# Substitutions in a nanobody against a Geomicrobium acetyltransferase

The target was an acetyltransferase from an unclassified Geomicrobium, possibly a single domain of it: MEEHQARIIAHHTDVLSVVTSLQRLDEHEWRTPVKLGGWTVAEVIAHFIPWDDFVLQKRLPYLFSQHLLPKGPEREGINSRAAERGRCIAQRDIIADFTNIRTNLLQSIQYIHETDWNRPIFIGDTELTVSAYFIGLAEHDRHHLEEIRAVVKLPNR

The starting nanobody, numbered sequentially along its chain, was: QVQLVESGGGLVQAGGSLRLSCAASGIDTDDVWMAWYRQDPGKQRALVARITYNHFTKYDDSVKGRFTISRDNAKNTVHLQMNSLKPEDTAVYYCNALAFFPFESYWGQGTQVTVSS

This is the structural model for those sequences.
Amino acid sequence: MEEHQARIIAHHTDVLSVVTSLQRLDEHEWRTPVKLGGWTVAEVIAHFIPWDDFVLQKRLPYLFSQHLLPKGPEREGINSRAAERGRCIAQRDIIADFTNIRTNLLQSIQYIHETDWNRPIFIGDTELTVSAYFIGLAEHDRHHLEEIRAVVKLPNR
Amino acid sequence: QVQLVESGGGLVQAGGSLRLSCAASGIDTDDVWMAWYRQDPGKQRALVARITYNHFTKYDDSVKGRFTISRDNAKNTVHLQMNSLKPEDTAVYYCNALAFFPFESYWGQGTQVTVSS
């Protein structure tokens, strides 16, 4: 297995474990803002769902095609709708939705051939390797999980 | 509105040093990578150095050991320390910011670096 592939698979396995553990938060903790004037834990977890869905549905199937990869949906609109779902939908359902989409994403990542992890991809006029792309997505996850850890206690660091 | 503001270019003798600076504004710092690219006349921009939000770096082989990229996350700025400059380092250098959500690439105006023999 390619070194970056192994690290990215381990990352998503860890994120699934951490987010599953958030079932143990009470409503007050679940609705705690992760920073002043910012999203709550619920809203942070909820916002991953449509972004993961975009990667799973609109980017991953085209990594190995001749077509340019799409840039993505408009950030402010997708985030606003996701945060609203985080406020309105029950904790267990948000975590279940996240877990379902992220598990499908992890499964798709596992099927990327090890030699393809060094291949270039082009999103607009930007070139990066498959590995660099998934590293960037993982850094986003880690940043948000650190924000959550700052306001609630999570098991296993 | 995203803006990248570059500074620090100029004329320098071979063996000398320059420090390029770039300040990014109007962009979420959560998922921004910063980079320096160079462009030679008639060629496409080529990566010189890149630094992730978490300070992981990548360098073109031709600049390893001579150039150092660094960033200040609180100020969303990136720097390129260019030591032991050679005439072949002469180029227009561009600051780049890469956002992942959505995937967008932003560019500065470019700054000329000229290394005389």

All structures and binding effects described here were computed, not measured.

## The CDR1 edge and the CDR3 patch

The first trial combined Asp30Asn and Ser105Leu. Binder Asp30 had hydrogen-bonded to target His143, close to the like-charged Glu147, and Ser105 had hydrogen-bonded to target Thr126. The variant was predicted to bind far worse and could not be placed reliably. Leucine lacks serine's hydroxyl, but either substitution may have been responsible.

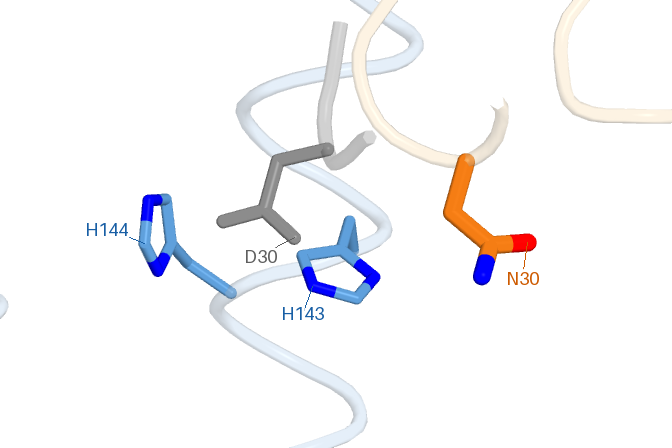
Asp30Asn, laid onto the earlier pose near target His143 and His144, with the old side chain gray, the new one orange and target residues blue. Throughout, dashed lines are the polar contacts of just the one model drawn; the text follows the consensus of the predictions, so the two can differ.

Trial 2 made Trp33Phe, Tyr53Ser, Phe100Val and Pro102Thr. Trp33 had lain against target Ala132, Ile135 and Gly136 while hydrogen-bonding to Glu139, and Tyr53 had grazed Glu139 and His143. Phe100 had covered target Leu128, Tyr133 and Gly136, and Pro102 had met Trp51, Gly72 and Arg75. Predicted binding was far worse, with no dependable complex. Shrinking several aromatic residues together may have removed too much surface from this pose.

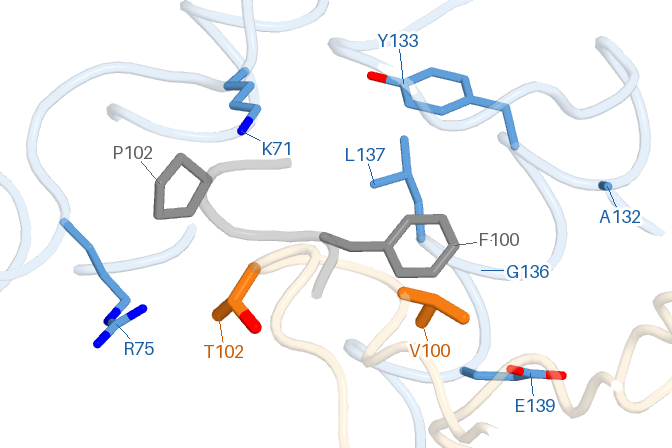
Pro102Thr and Phe100Val with target Lys71, Arg75, Tyr133 and Gly136.

Trial 3 applied only Trp33Phe and Phe100Val, whose original rings had flanked target Gly136. This pair was also predicted to bind far worse, and its position was uncertain. The starting design apparently needed at least one of the larger side chains.

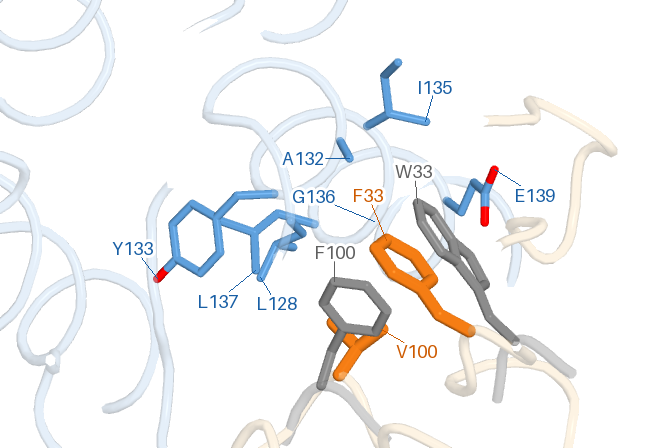
Trp33Phe and Phe100Val with target Leu128, Ala132, Gly136 and Glu139.

Phe100Leu and Phe103Leu followed in trial 4. Both rings had touched target Leu128 and Tyr133. Phe103 had also reached Ile123, Thr126 and Lys71, forming a backbone hydrogen bond with the lysine. The variant was predicted to bind far worse, without a credible pose. Leucine is hydrophobic too, but perhaps could not match a flat ring's coverage at one or both sites.

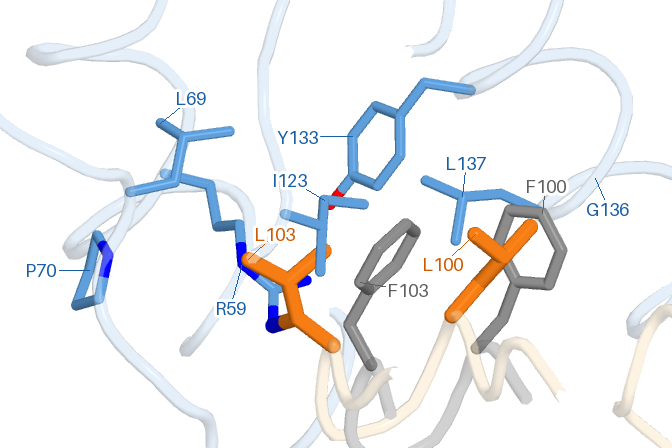
Phe103Leu and Phe100Leu with target Ile123, Tyr133, Gly136 and Leu137.

In trial 5, Phe101Leu replaced a ring lodged among target Trp51, Leu137 and His140. The variant was predicted to bind better and became the working design. Leucine kept those neighbours, and its backbone hydrogen-bonded to target Arg75. Binder Pro102 gained contact with target Phe54 and a backbone hydrogen bond to Arg59, while binder Arg45 formed a salt bridge with target Asp125. Some contacts were lost, including the backbone bond from Phe103 to target Lys71. The smaller side chain probably let CDR3 settle more favorably.

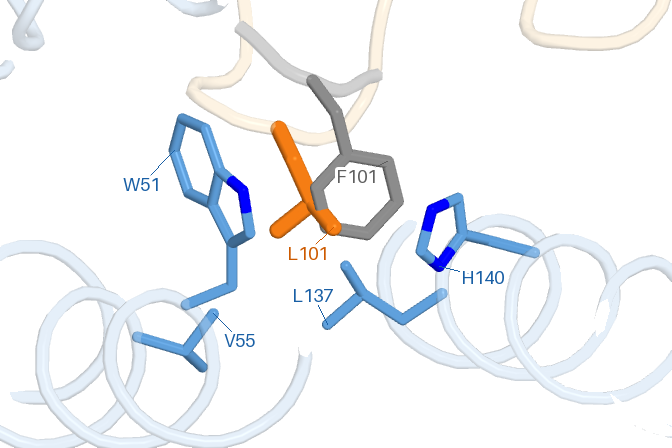
Phe101Leu with target Trp51, Val55, Leu137 and His140.

## CDR2 and the tip of CDR3

Trial 6 tested Asn54Gly, removing a side chain that had rested against target Glu139. It was predicted to bind far worse, and no trustworthy arrangement emerged. With the neighbouring residues unchanged, glycine may have loosened the loop without supplying a replacement contact.

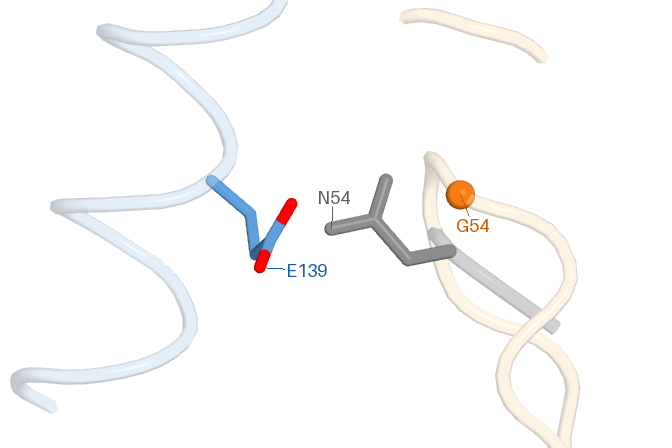
Asn54Gly beside target Glu139.

Trial 7 introduced Asp31Glu, Leu98Phe and Phe100Val. Asp31 had formed a salt bridge with target Arg75, Leu98 had touched Thr126 and Leu128, and Phe100 had occupied its patch by Gly136. The model predicted far worse binding, in a displaced pose. Binder Glu31 paired with target Lys35 and hydrogen-bonded to His143, but approached the acidic Glu147. Phe98 found no lasting partner, and Val100 moved toward target Leu137 and His140. The new polar contacts apparently did not repay the lost grip around Leu128.

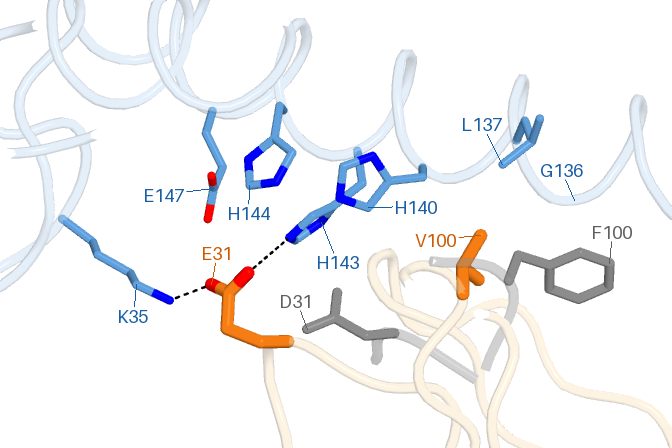
Phe100Val and Asp31Glu with target Lys35, Leu137, His140, His143 and Glu147.

Leu101Asn and Pro102Leu, in trial 8, altered adjacent residues that had both contacted target Trp51 and Arg75. The pair was predicted to bind far worse and yielded no convincing complex. An amide may have been poorly suited to the largely nonpolar site at 101, although the bulkier residue at 102 could also have interfered.

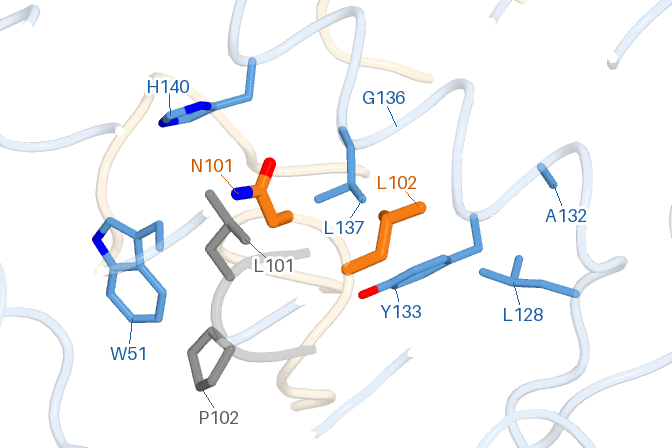
Pro102Leu and Leu101Asn, laid onto the earlier pose, with target Trp51, Leu137 and His140.

Trial 9 comprised Asp30Asn, Tyr53Phe, Asn54Thr and Leu98Phe. Asp30 had touched target His143, and Tyr53 had hydrogen-bonded to it. Asn54 had leaned on target Glu139, and Leu98 on Thr126 and Leu128. Far worse binding was predicted, with the placement unresolved. No single cause could be separated out.

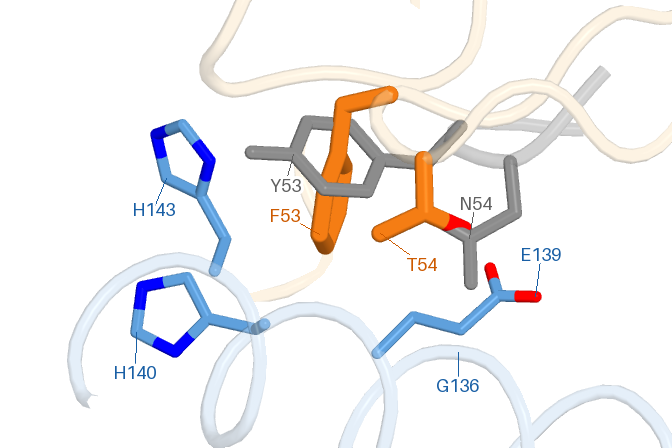
Tyr53Phe and Asn54Thr with target Glu139, His140 and His143.

In trial 10, Phe100Tyr added a hydroxyl to the ring facing target Leu128, Tyr133 and Gly136. This substitution alone was predicted to bind far worse, leaving no reliable pose. The site may have offered the hydroxyl neither room nor a hydrogen-bonding partner.

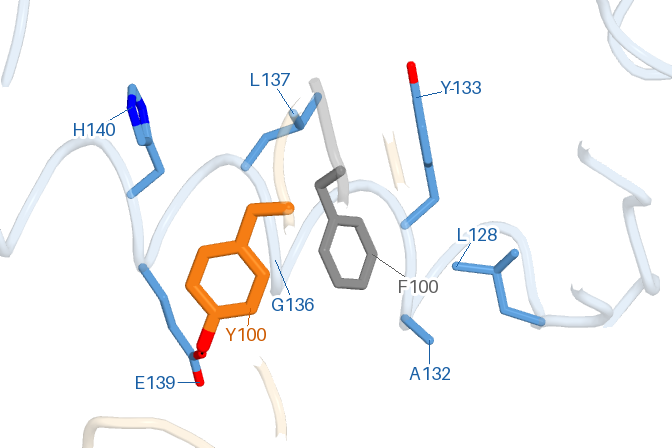
Phe100Tyr with target Leu128, Tyr133, Gly136 and Leu137.

## Along the target helix from Ala132 to His143

Trial 11 paired Tyr53Ser with Phe56Tyr. Tyr53 had been hydrogen-bonded to target His143, whereas Phe56 had only brushed Glu139. The pair was predicted to bind better and was carried forward. Ser53 bonded to target Glu139 through both backbone and side chain, and binder Trp33 regained contact with target Ile135. Tyr56 remained peripheral. A short hydroxyl side chain suits a nearby carboxylate, which suggested a role for the serine, although it was not tested alone.

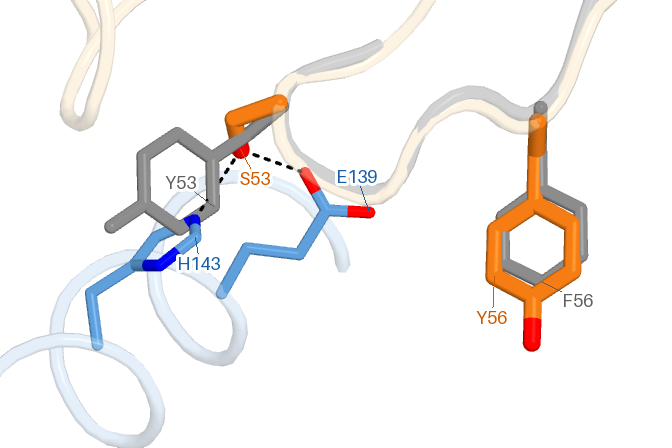
Tyr53Ser and Phe56Tyr with target Glu139 and His143.

Phe100Trp, in trial 12, enlarged the ring over target Leu128, Tyr133 and Gly136. The variant was predicted to bind far worse. Tryptophan kept the same partners, and binder Asp28 gained a salt bridge to target Lys35. However, Trp33 lost target Ile135, Leu98 lost Leu128, and Pro102 lost Phe54. The extra bulk probably held neighbouring residues away from the surface.

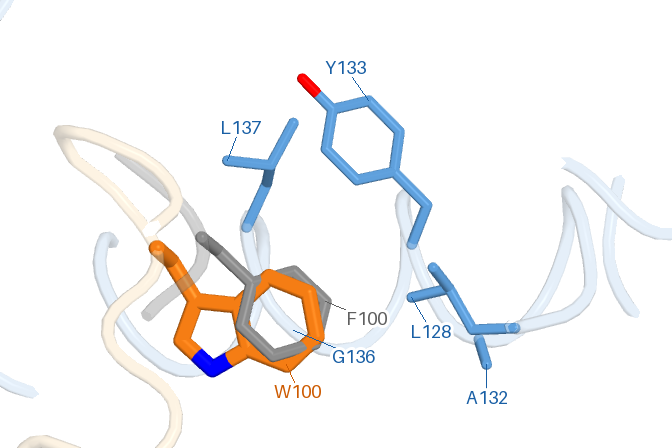
Phe100Trp with target Leu128, Ala132, Tyr133 and Gly136.

Trial 13 made Arg50Pro, Asn54Gln, Leu98Phe and Pro102Thr. Arg50 had hydrogen-bonded to the backbone of target Glu127, while Asn54 and Leu98 had touched Glu139 and the Thr126 region, respectively. Pro102 had sat against target Trp51, Phe54 and Gly72. Binding was predicted to be far worse, and the nanobody had no well-defined position. Proline cannot donate arginine's hydrogen bond and may have distorted the strand, though the other substitutions could have contributed.

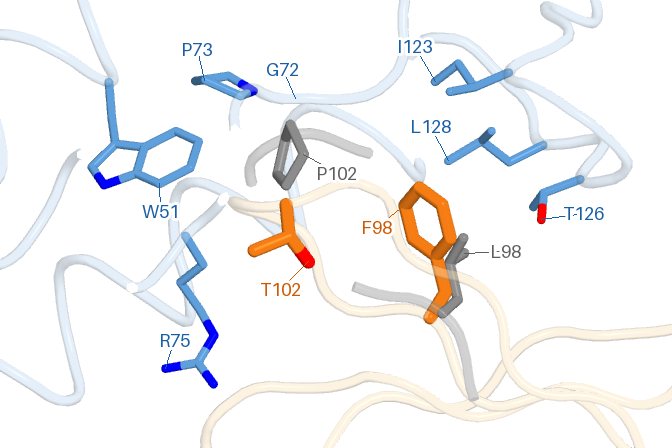
Pro102Thr and Leu98Phe with target Trp51, Gly72, Thr126 and Leu128.

Asp31Trp, Arg50Lys, Thr52Ile and Leu101Phe formed trial 14. Asp31 and Leu101 had both touched target His140, while Arg50 and Thr52 had hydrogen-bonded to target Glu127 and Glu139, respectively. The combination was predicted to bind far worse and gave no credible structure of the complex. Removing a hydroxyl beside Glu139 and crowding His140 were both plausible costs.

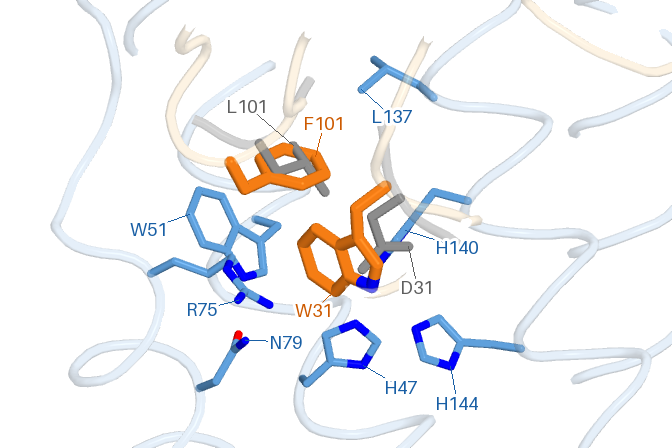
Leu101Phe and Asp31Trp with target Trp51, Arg75, Leu137 and His140.

Trial 15 joined Asp30Tyr to Phe100Val. Asp30 had bonded through its backbone to target His143, near Glu147, and Phe100 had still covered Leu128, Tyr133 and Gly136. This variant was predicted to bind worse. Tyr30 lay against target His143, while Val100 reached only Gly136 and Leu137. Binder Trp33 drew away from target Ile135 and Glu139, and Ser53 lost its backbone bond to Glu139. The new ring contact seemingly did not offset the looser fit along the helix.

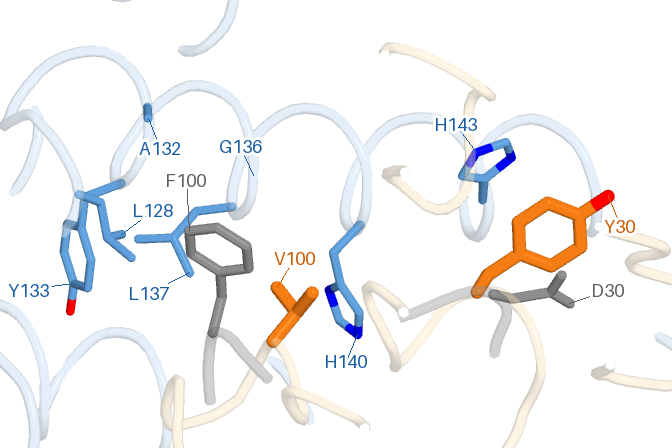
Phe100Val and Asp30Tyr with target Tyr133, Gly136, Leu137 and His143.

## The loops facing target Arg75 and Glu139

Trial 16 combined Thr52Ser, Asn54Gly and Pro102Thr. Thr52 had hydrogen-bonded to target Glu139, and Asn54 had rested against it. Pro102 had contacted target Trp51, Phe54 and Gly72, with a backbone bond to Arg59. Better binding was predicted, and this became the working design. The nanobody sat differently, with Ser52 keeping the bond to Glu139 and the Gly54 backbone adding another. Thr102 touched target Arg75 and bonded backbone to backbone with Gly72, plausibly using the amide hydrogen that proline lacks. Tyr56 reached target Ala132, while Trp33 lost Ile135 and Glu139. Since Asn54Gly alone had been unfavorable, glycine probably depended on its new context, including the serines beside it.

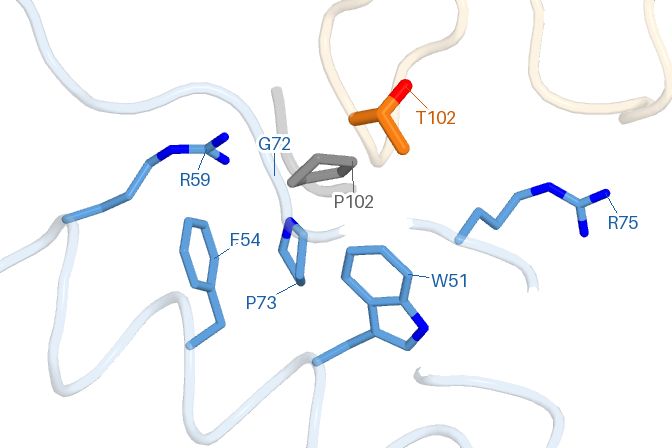
Pro102Thr with target Trp51, Phe54, Arg59, Gly72 and Arg75.

Trial 17 brought together Asp30Tyr, Trp33Phe, Ala99Asp and Phe100Val. Asp30 had only skimmed target His143, and Ala99 had had no consistent partner. Trp33 had touched target Ala132 and Gly136, and Phe100 had touched Tyr133, Gly136 and Leu137. The variant was predicted to bind better and replaced the working design. Tyr30 met target His143, Phe33 covered Leu128 and Gly136, and Val100 rested on Gly136. Both Asp99 and binder Asp31 formed salt bridges with target Arg75, and Ser53 regained its backbone bond to Glu139. The added charge pairing or the earlier change of pose may explain why substitutions that had fared poorly in trials 3 and 15 were now accommodated.

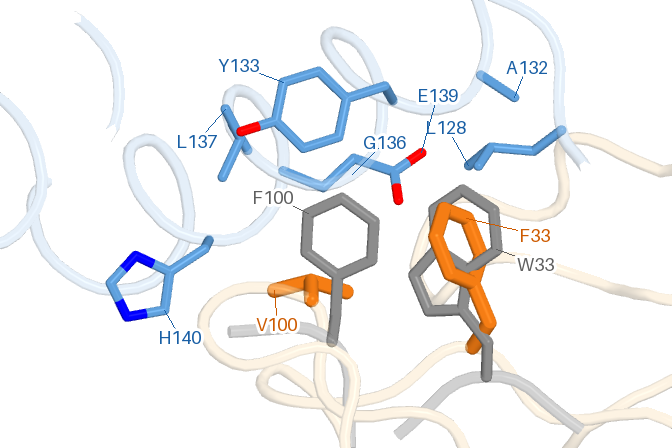
Trp33Phe and Phe100Val with target Leu128, Tyr133, Gly136 and Leu137.

Trial 18 made Arg50Gly, Gly54Gln and Ser105Trp. Arg50 had bonded to the backbone of target Glu127, the Gly54 backbone had bonded to Glu139, and Ser105 had lightly touched Thr126. The variant was predicted to bind far worse. Gly50 made no stable contact, and Gln54 merely lay against Glu139. Trp105 covered and hydrogen-bonded to target Thr126, but binder Phe33 lost target Leu128, and Tyr56 lost Ala132 and Ile135. The weakened hold of CDR2 probably outweighed the gains.

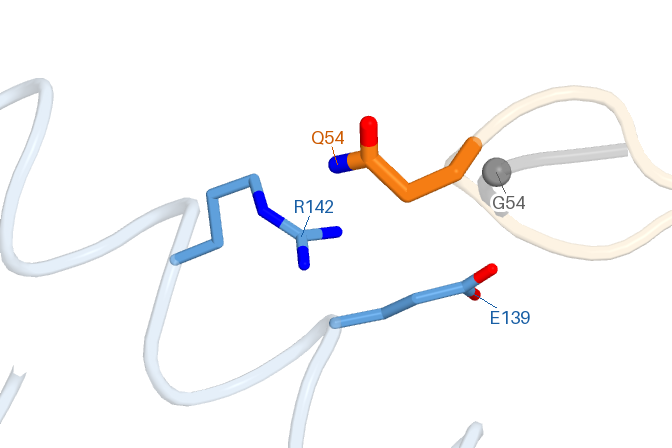
Gly54Gln with target Glu139 and Arg142.

## The interface as a whole

The best design came from trial 17 and also carried the substitutions of trials 5, 11 and 16. It was predicted to bind far better than the starting nanobody, with a confidently modelled interface.

Its sequence was: QVQLVESGGGLVQAGGSLRLSCAASGIDTYDVFMAWYRQDPGKQRALVARISSGHYTKYDDSVKGRFTISRDNAKNTVHLQMNSLKPEDTAVYYCNALDVLTFESYWGQGTQVTVSS

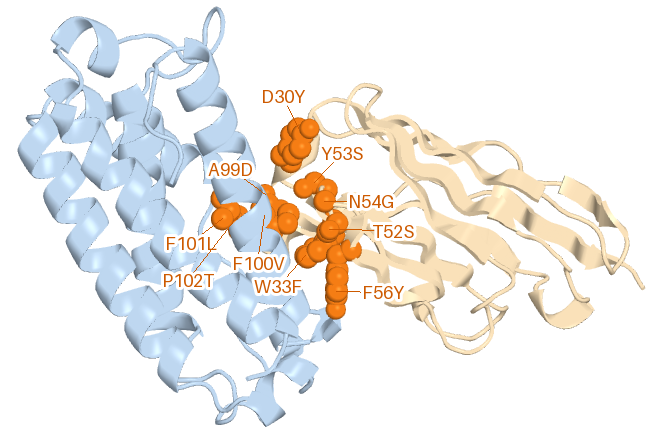
The final complex, with the target pale blue, the binder pale orange and side chains that differ from the start as orange spheres.

The predictions favored a compact CDR2 around target Glu139, with hydrogen bonds from Ser52, Ser53 and the Gly54 backbone. Arg50 held the backbone of target Glu127, and Tyr56 covered His4, Ala132 and Ile135. The target's basic residues were matched by acids, with binder Asp31 and Asp99 at Arg75 and Glu104 at Lys71.

Hydrophobic contacts called for the right size. Leucine was favored over phenylalanine at binder position 101, beside target Trp51 and His140, and Thr102 offered a backbone partner to target Gly72. Phe103 spanned target Ile123, Thr126, Leu128 and Tyr133, with Leu98 alongside and Tyr30 at the His143 edge. Phe33 and Val100 suited the surface at target Gly136, but only in the later context, just as Gly54 was favored only with an altered CDR2.

The predictions argued most directly against tyrosine or tryptophan at binder position 100. Replacing Arg50, enlarging Leu98 to phenylalanine, shrinking Phe103 and making position 101 polar also accompanied worse predicted binding, although each was tested only alongside other substitutions.